Q: What is the target, and how does the starting design sit on it?

A: The target is an ABM domain-containing protein from Pleosporales, possibly just one domain of it. All structures and binding outcomes here are model predictions, not measurements.

Target: MADSAEHVTLWCILVPCLGKEDNLREALLDLAKTVKEVESECLEYQVIESNRTPDGMPKTSFYLLERWTNESALEKHSKRDWLAIHHNLLSTEQLLVGEESIQPVKIIGGFGARSIVEAANSSN

Starting minibinder: MPRSERDEPAEAFLEMLEELMAAVREEMARRGGGADPAERAYLEYLQRVYRRVKREFRRRRRQ

Structure prediction before any mutation:
């Protein structure tokens, strides 16, 4: 009965301190690269940047969309050495306003990415 | 206000990163090098973080 499709999906929000936008961007990309290379149970790990508020004021924020095969995979991720270093970096370099917001979410439909092969075939 | 008090957390972090990189390199040498992709990836991660923090540390001291 246990459904392998019970993926754990996280929506995370990180707001950089003023003047720390580039530092936080690179920290997030460094971690994402390592996750991609060595955490095969991570199904999706997107680093997303916004440079304006909804009403158009300049403000940089970062978001993560993470998808893990199950809760055990996420628990193992939480204990990785590189994640501990990442958190130490965030604190030591004072990169964040407040704390990272982490919210479990559920993808309820839609599609992820259309492949180049699929797009080319349908144009014919 | 002494510059060293402002820089002390970054110096401690850089020293910790140096020690971690040395420890990972030593473990890899004991295993005959290149044996564990996760260990290699961790070392590369530490190196990227170290270079960036050191660059930022030097930038702050020039001001």
């Amino acid at each position: 009965m246990a459904d392998s499709a019970e993926h754990v999906t996280l929506w995370c929000i990180l707001v950089p301190c003023l003047g720390k936008e580039d530092n936080l961007r690179e920290a997030l990309l460094d971690l994402a690269k390592t996750v991609k290379e060595v955490e095969s149970e991570c199904l999706e790990y997107q680093v997303i940047e916004s440079n304006r508020t909804p009403d158009g004021m300049p403000k940089t924020s970062f978001y993560l969309l993470e998808r893990w095969t199950n809760e055990s995979a996420l628990e193992k991720h939480s204990k990785r050495d590189w994640l501990a270093i990442h958190h130490n970096l965030l604190s030591t370099e004072q990169l964040l306003v407040g704390e990272e917001s982490i919210q479990p979410v559920k993808i309820i439909g839609g599609f992820g990415a259309r492949s180049i092969v699929e797009a080319a075939n349908s144009s014919n | 206000m002494p510059r060293s008090e402002r820089d002390e957390p970054a110096e401690a972090f850089l020293e910790m990163l140096e020690e971690l990189m040395a420890a990972v390199r030593e473990e890899m040498a004991r295993r005959g090098g290149g044996a564990d992709p996760a260990e290699r990836a961790y070392l590369e991660y530490l190196q990227r973080v170290y270079r960036r923090v050191k660059r930022e540390f030097r930038r702050r001291r020039r001001q």

The binder's second helix makes most of the contacts. Its Tyr45, Leu46 and Val49 meet a hydrophobic patch formed by the target's Trp82, Ile85 and Leu89, while its Arg48 and Arg52 pair with the target's Asp30. The first helix adds Phe13 and Leu17.

Q: If the binder's arginine 48 is mutated to glutamine, does it hold the target more or less firmly?

A: Neither; predicted binding is about the same. Arg48 forms a salt bridge with the target's Asp30 and hydrogen bonds to that residue's backbone and to Thr34. Glutamine only grazes Asp30, but a new salt bridge from binder Glu44 to target Lys33 may compensate.

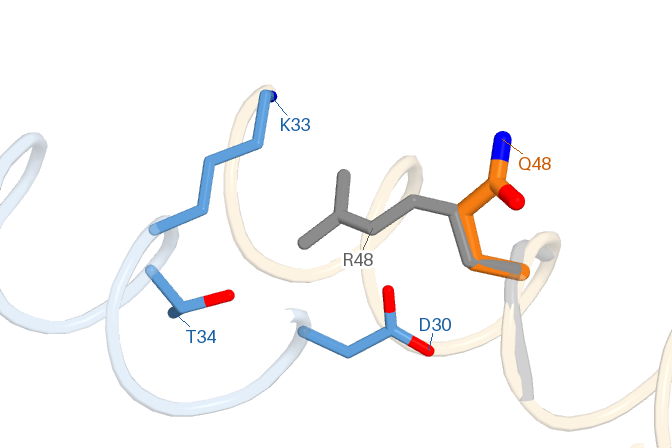
Arginine 48 to glutamine beside Asp30, Lys33 and Thr34, with the old side chain gray, the new one orange and target residues blue. These views use one predicted model apiece and draw its polar contacts as dashes; a bond that most other predictions lack is treated as absent in the text.

Q: Does tyrosine 45 to threonine make the binder stickier?

A: No, it is predicted to be far less sticky. Tyr45 lies against the target's Asp30, Trp82 and Ile85 and hydrogen bonds to the His86 backbone. The mutant cannot be placed reliably, perhaps because threonine is too short to fill the ring's space.

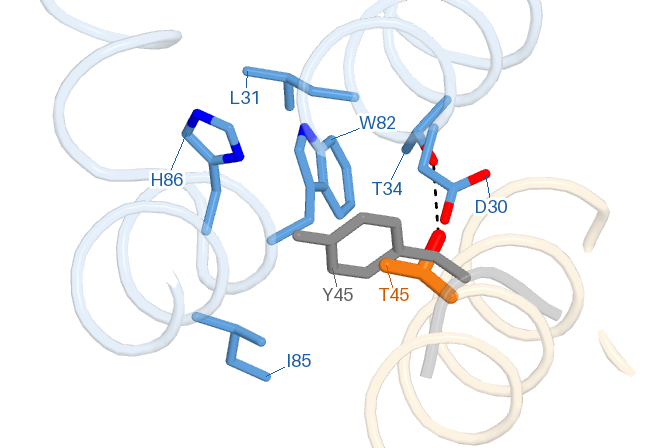
Tyrosine 45 to threonine, with the target's Asp30, Trp82, Ile85 and His86.

Q: Tighter or looser after arginine 48 to phenylalanine?

A: Much looser, in the model, with no trustworthy bound structure. A rigid, nonpolar ring probably suits the charged surface around the target's Asp30 and Lys33 poorly.

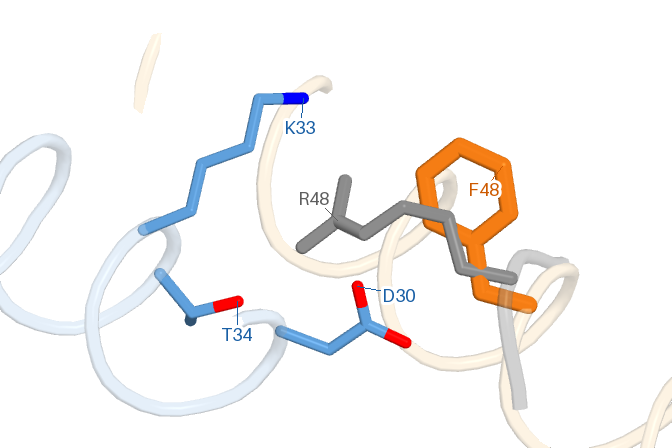
Arginine 48 to phenylalanine, with the target's Asp30, Lys33 and Thr34.

Q: Is alanine 38 to glutamate better or worse?

A: Better; predicted binding improves. Glutamate keeps alanine's contact with the target's Val38 and adds a salt bridge to Arg80, in a target loop. Its longer reach may help, whether or not the charge matters. This mutant becomes the best design so far, and the next mutations build on it.

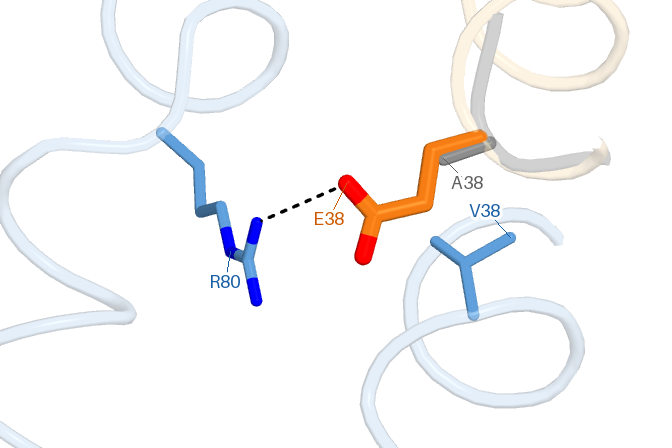
Alanine 38 to glutamate, with the target's Val38 and Arg80.

Q: Is the binder stickier with arginine 48 to lysine?

A: No, it is predicted to be about equally sticky. Lysine touches the target's Asp30 without arginine's salt bridge or hydrogen bonds, and sits near the like-charged Lys33. Binder Glu44 again pairs with Lys33, possibly offsetting this. Arg48 stays.

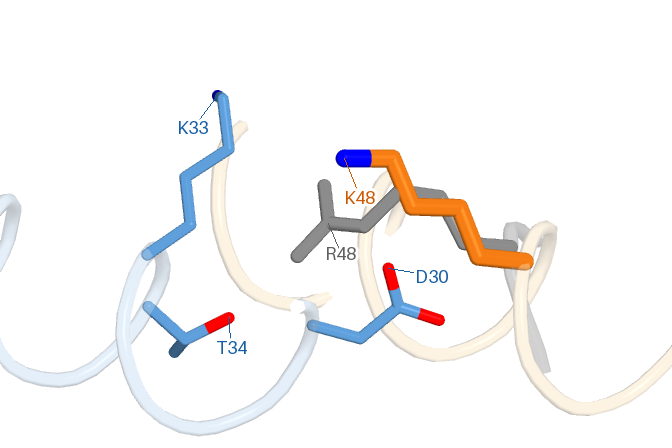
Arginine 48 to lysine, with the target's Asp30, Lys33 and Thr34.

Q: Tighter or looser with valine 53 to isoleucine?

A: Neither, really, by prediction. In the best design so far, valine only brushes the target's Leu89 and Glu93. Isoleucine's extra carbon brings fuller contact but no evident benefit, so valine stays.

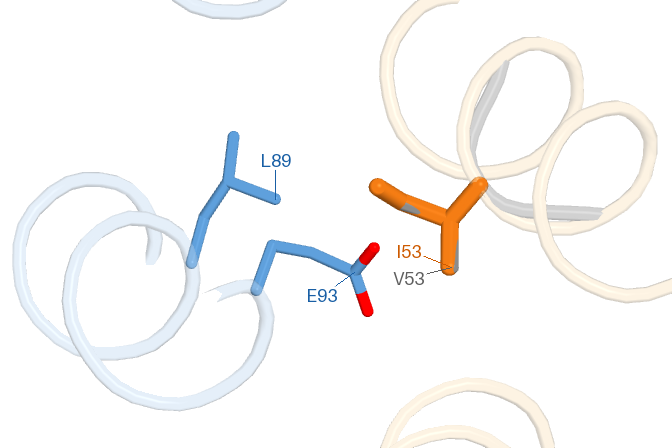
Valine 53 to isoleucine, with the target's Leu89 and Glu93.

Q: Would the arginine 48 to tyrosine mutant bind better or worse?

A: Far worse; predicted binding drops sharply. Tyrosine rests against the target's Glu26 and Asp30 without arginine's polar bonds. Binder Arg52 also loses its Asp30 salt bridge, and Tyr45 its hydrogen bond to His86. Despite a few new contacts elsewhere, a ring here seems to unsettle its neighbours.

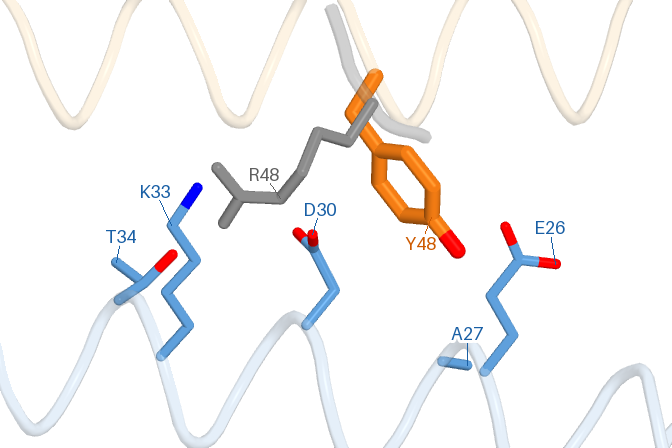
Arginine 48 to tyrosine, with the target's Glu26, Asp30, Lys33 and Thr34.

Q: In the first helix, does phenylalanine 13 to methionine add stickiness?

A: No, the mutant is predicted to be less sticky. Methionine touches the same target residues, Asn88, Leu89 and Thr92, but binder Leu17 loses contact with Ile85. A flexible chain may fit this surface less snugly than a flat ring, and a new salt bridge from binder Arg55 to target Glu26 does not make up for it.

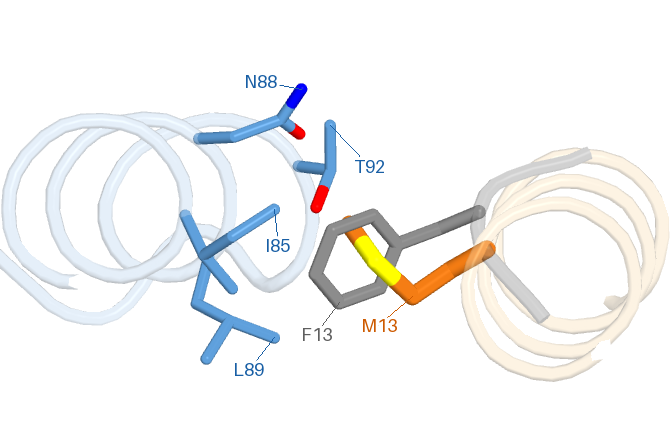
Phenylalanine 13 to methionine, with the target's Ile85, Asn88, Leu89 and Thr92.

Q: Tighter or looser after leucine 46 to arginine?

A: Far looser, as computed. Leucine sits against the target's Ile85, and the mutant finds no dependable binding position. Pushing a charge onto this hydrophobic patch is the likely cost.

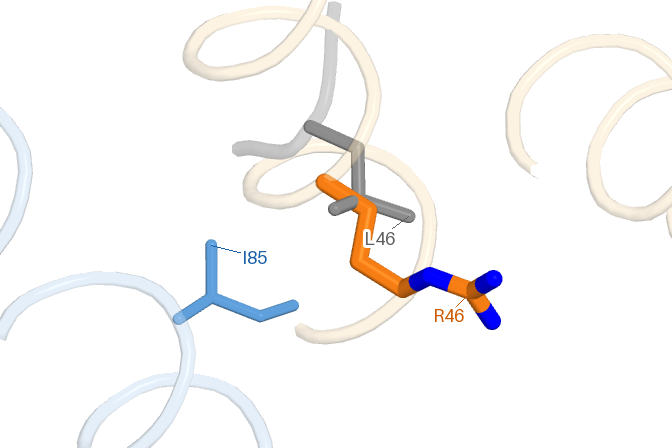
Leucine 46 to arginine, with the target's Ile85.

Q: Is tyrosine 45 to tryptophan an improvement or a setback?

A: A large predicted setback. Tryptophan still touches the target's Asp30, Trp82 and Ile85, but loses tyrosine's hydrogen bonds to the target backbone. Binder Leu17 and Leu46 come away from Ile85 as Leu20 and Tyr42 move onto it, suggesting that the double ring is too bulky and shifts the fit.

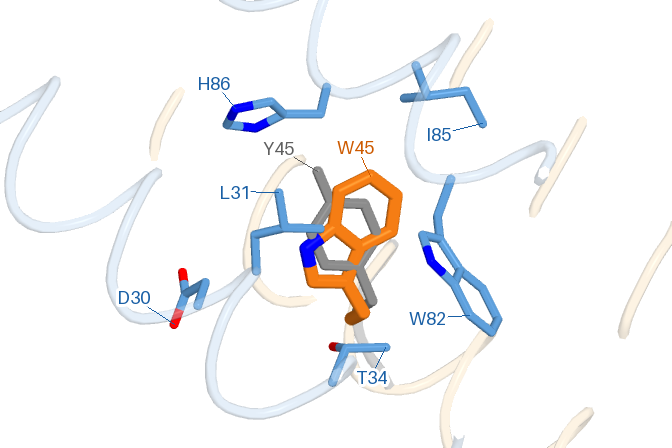
Tyrosine 45 to tryptophan, with the target's Asp30, Trp82, Ile85 and His86.

Q: Does tyrosine 42 to lysine make it stickier?

A: No, less sticky in the prediction. Lysine keeps tyrosine's contacts with the target's Asp81 and Trp82 and even forms a salt bridge with Asp81, though binder Glu38 leaves target Val38. A slim chain may cover Trp82 less well than a flat group.

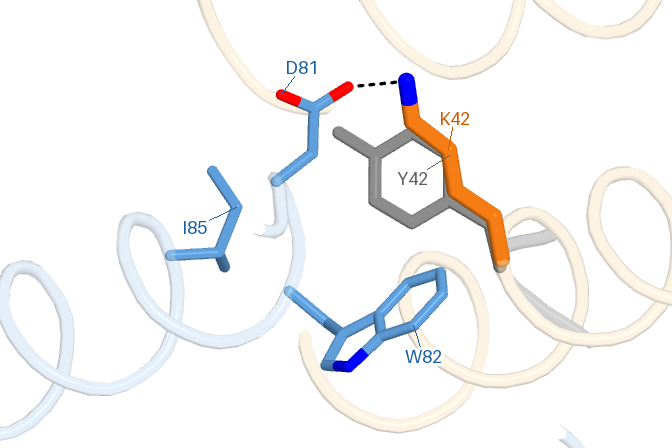
Tyrosine 42 to lysine, with the target's Asp81, Trp82 and Ile85.

Q: Tighter or looser with phenylalanine 13 to tyrosine?

A: Much looser, the model predicts. The ring still meets the target's Asn88, Leu89 and Thr92, while binder Leu17 loses Ile85. The added hydroxyl may be hard to accommodate, but the contacts don't explain so large a drop.

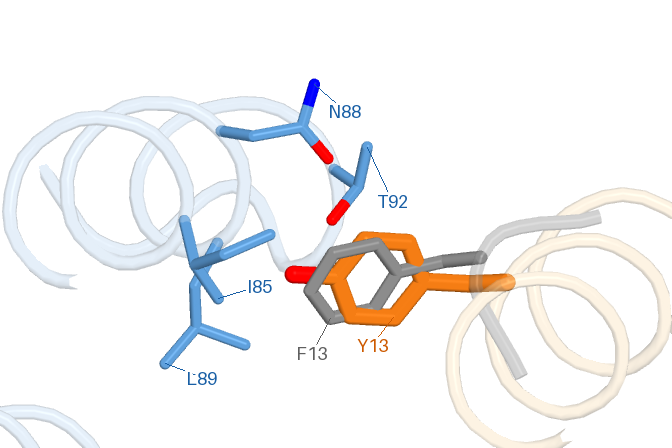
Phenylalanine 13 to tyrosine, with the target's Ile85, Asn88, Leu89 and Thr92.

Q: Does the arginine 52 to methionine mutant bind better or worse?

A: Better; modelled binding improves. Methionine gives up the salt bridge to the target's Asp30, keeps contact with Glu26 and gains Asn23, Ala27 and Leu89. Binder Arg55 now hydrogen bonds to Asn23 and pairs with Glu26. A flexible, nonpolar chain plausibly suits the space between Ala27 and Leu89. This is now the best design so far, carrying Glu38 and Met52.

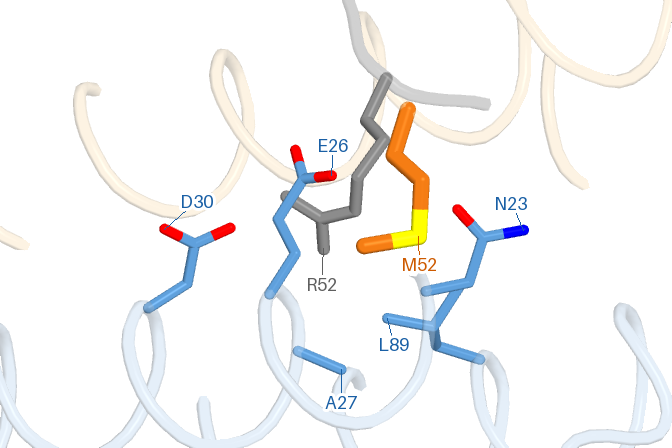
Arginine 52 to methionine, with the target's Asn23, Glu26, Ala27, Asp30 and Leu89.

Q: Is it stickier with valine 49 to leucine?

A: No, it is expected to be less sticky. Valine touches the target's Ile85 and Leu89, whereas leucine keeps only Leu89. Binder Met52 also loses Ala27, and Arg55 its hydrogen bond to Asn23, so the larger side chain may crowd the interface.

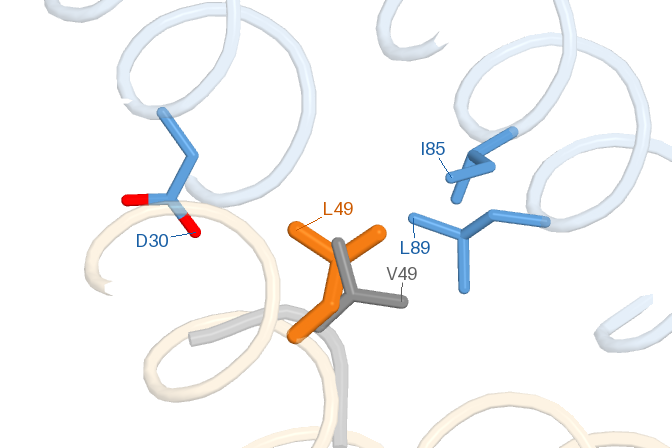
Valine 49 to leucine, with the target's Asp30, Ile85 and Leu89.

Q: Tighter or looser after glutamate 38 to arginine?

A: Neither, really, in the model. Arginine trades the salt bridge to the target's Arg80 and contact with Trp82 for contact with Val38, and puts two positive charges close together. Tolerating this reversal suggests that length matters more here than charge. Glu38 stays.

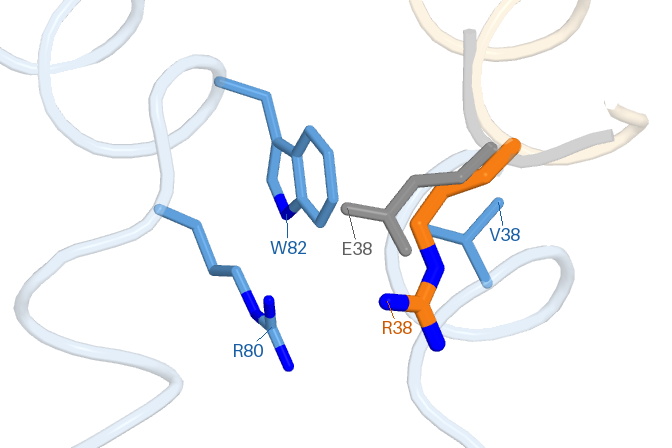
Glutamate 38 to arginine, with the target's Val38, Arg80 and Trp82.

Q: Better or worse with tyrosine 45 to phenylalanine?

A: Predicted binding is about the same. The hydrogen bond to the target's His86 backbone goes, but the ring keeps Asp30, Trp82 and Ile85 and also touches Leu31 and His86. Ring size and shape appear to count for more than the hydroxyl. Tyr45 stays.

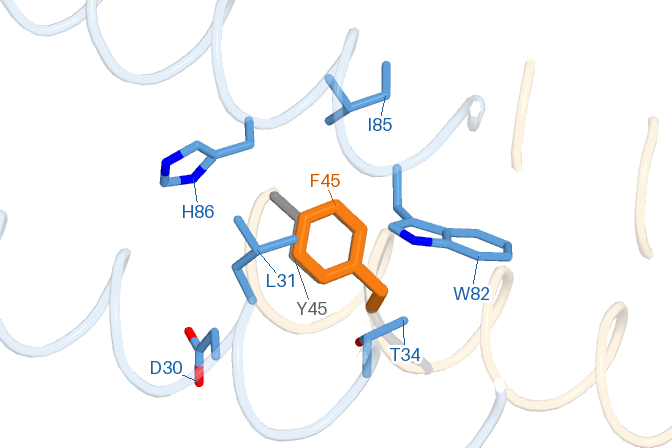
Tyrosine 45 to phenylalanine, with the target's Asp30, Leu31, Trp82, Ile85 and His86.

Q: Does arginine 6 to glutamine, early in the first helix, make it stickier?

A: No, about equally sticky by prediction. Glutamine removes a like-charge encounter with the target's Lys20 and adds a hydrogen bond to Gln94, which arginine already touches. These loop contacts seem to matter little, and Arg6 stays.

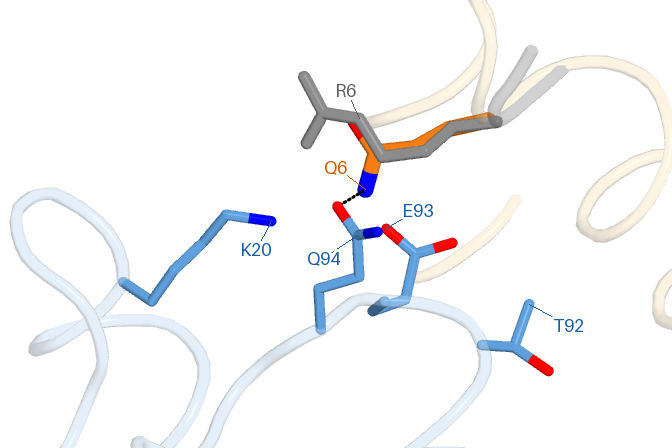
Arginine 6 to glutamine, with the target's Lys20 and Gln94.

Q: Tighter or looser with tyrosine 42 to arginine?

A: Neither, as modelled. Like lysine, arginine touches the target's Asp81 and Trp82 and forms a salt bridge with Asp81. Its flat tip may stand in for the ring better than lysine can. Tyr42 stays.

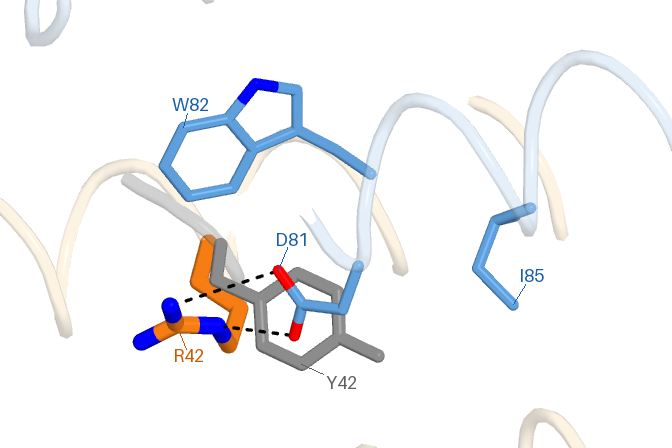
Tyrosine 42 to arginine, with the target's Asp81, Trp82 and Ile85.

Q: Does arginine 6 to methionine help or hurt?

A: Neither; computed binding hardly changes. Methionine keeps contact with the target's Gln94 and removes the positive charge near Lys20, again suggesting an undemanding position. Arg6 stays.

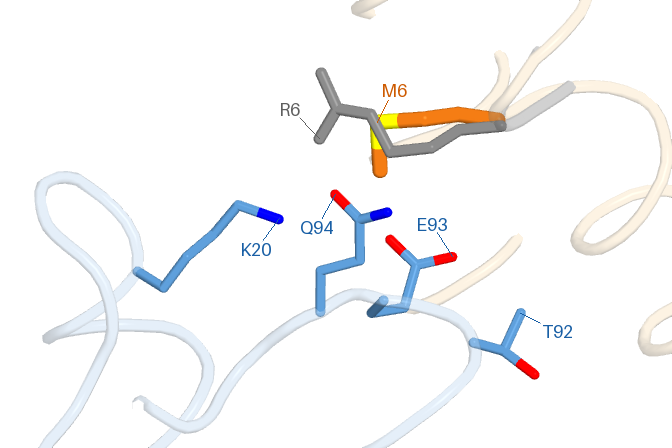
Arginine 6 to methionine, with the target's Lys20 and Gln94.

Q: Which design is best overall?

A: The one carrying alanine 38 to glutamate and arginine 52 to methionine. It is predicted to bind far better than the starting design, with a confidently modelled interface.

Final design: MPRSERDEPAEAFLEMLEELMAAVREEMARRGGGADPEERAYLEYLQRVYRMVKREFRRRRRQ

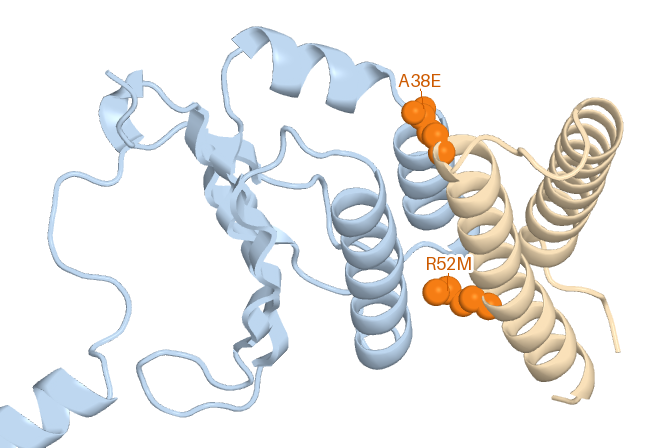
The whole final complex, with the target pale blue, the binder pale orange and the side chains that differ from the start as orange spheres.

Q: What does this target want from a binder?

A: The predictions favor well-fitted hydrophobic side chains around the target's Trp82, Ile85 and Leu89. On the binder, that means tyrosine or phenylalanine at 45, phenylalanine at 13, leucine at 46, compact valine at 49, and methionine at 52 reaching Ala27 and Leu89.

Around that core, they favor a flexible polar residue at 48 facing the target's Asp30, tyrosine or arginine at 42, and a long side chain of either charge at 38. Binder positions 6 and 53 tolerate the changes tried.

They argue against aromatic rings at 48, threonine or tryptophan at 45, tyrosine or methionine at 13, arginine at 46, leucine at 49 and lysine at 42. Overall, a close fit appears to matter more to predicted binding than any single salt bridge.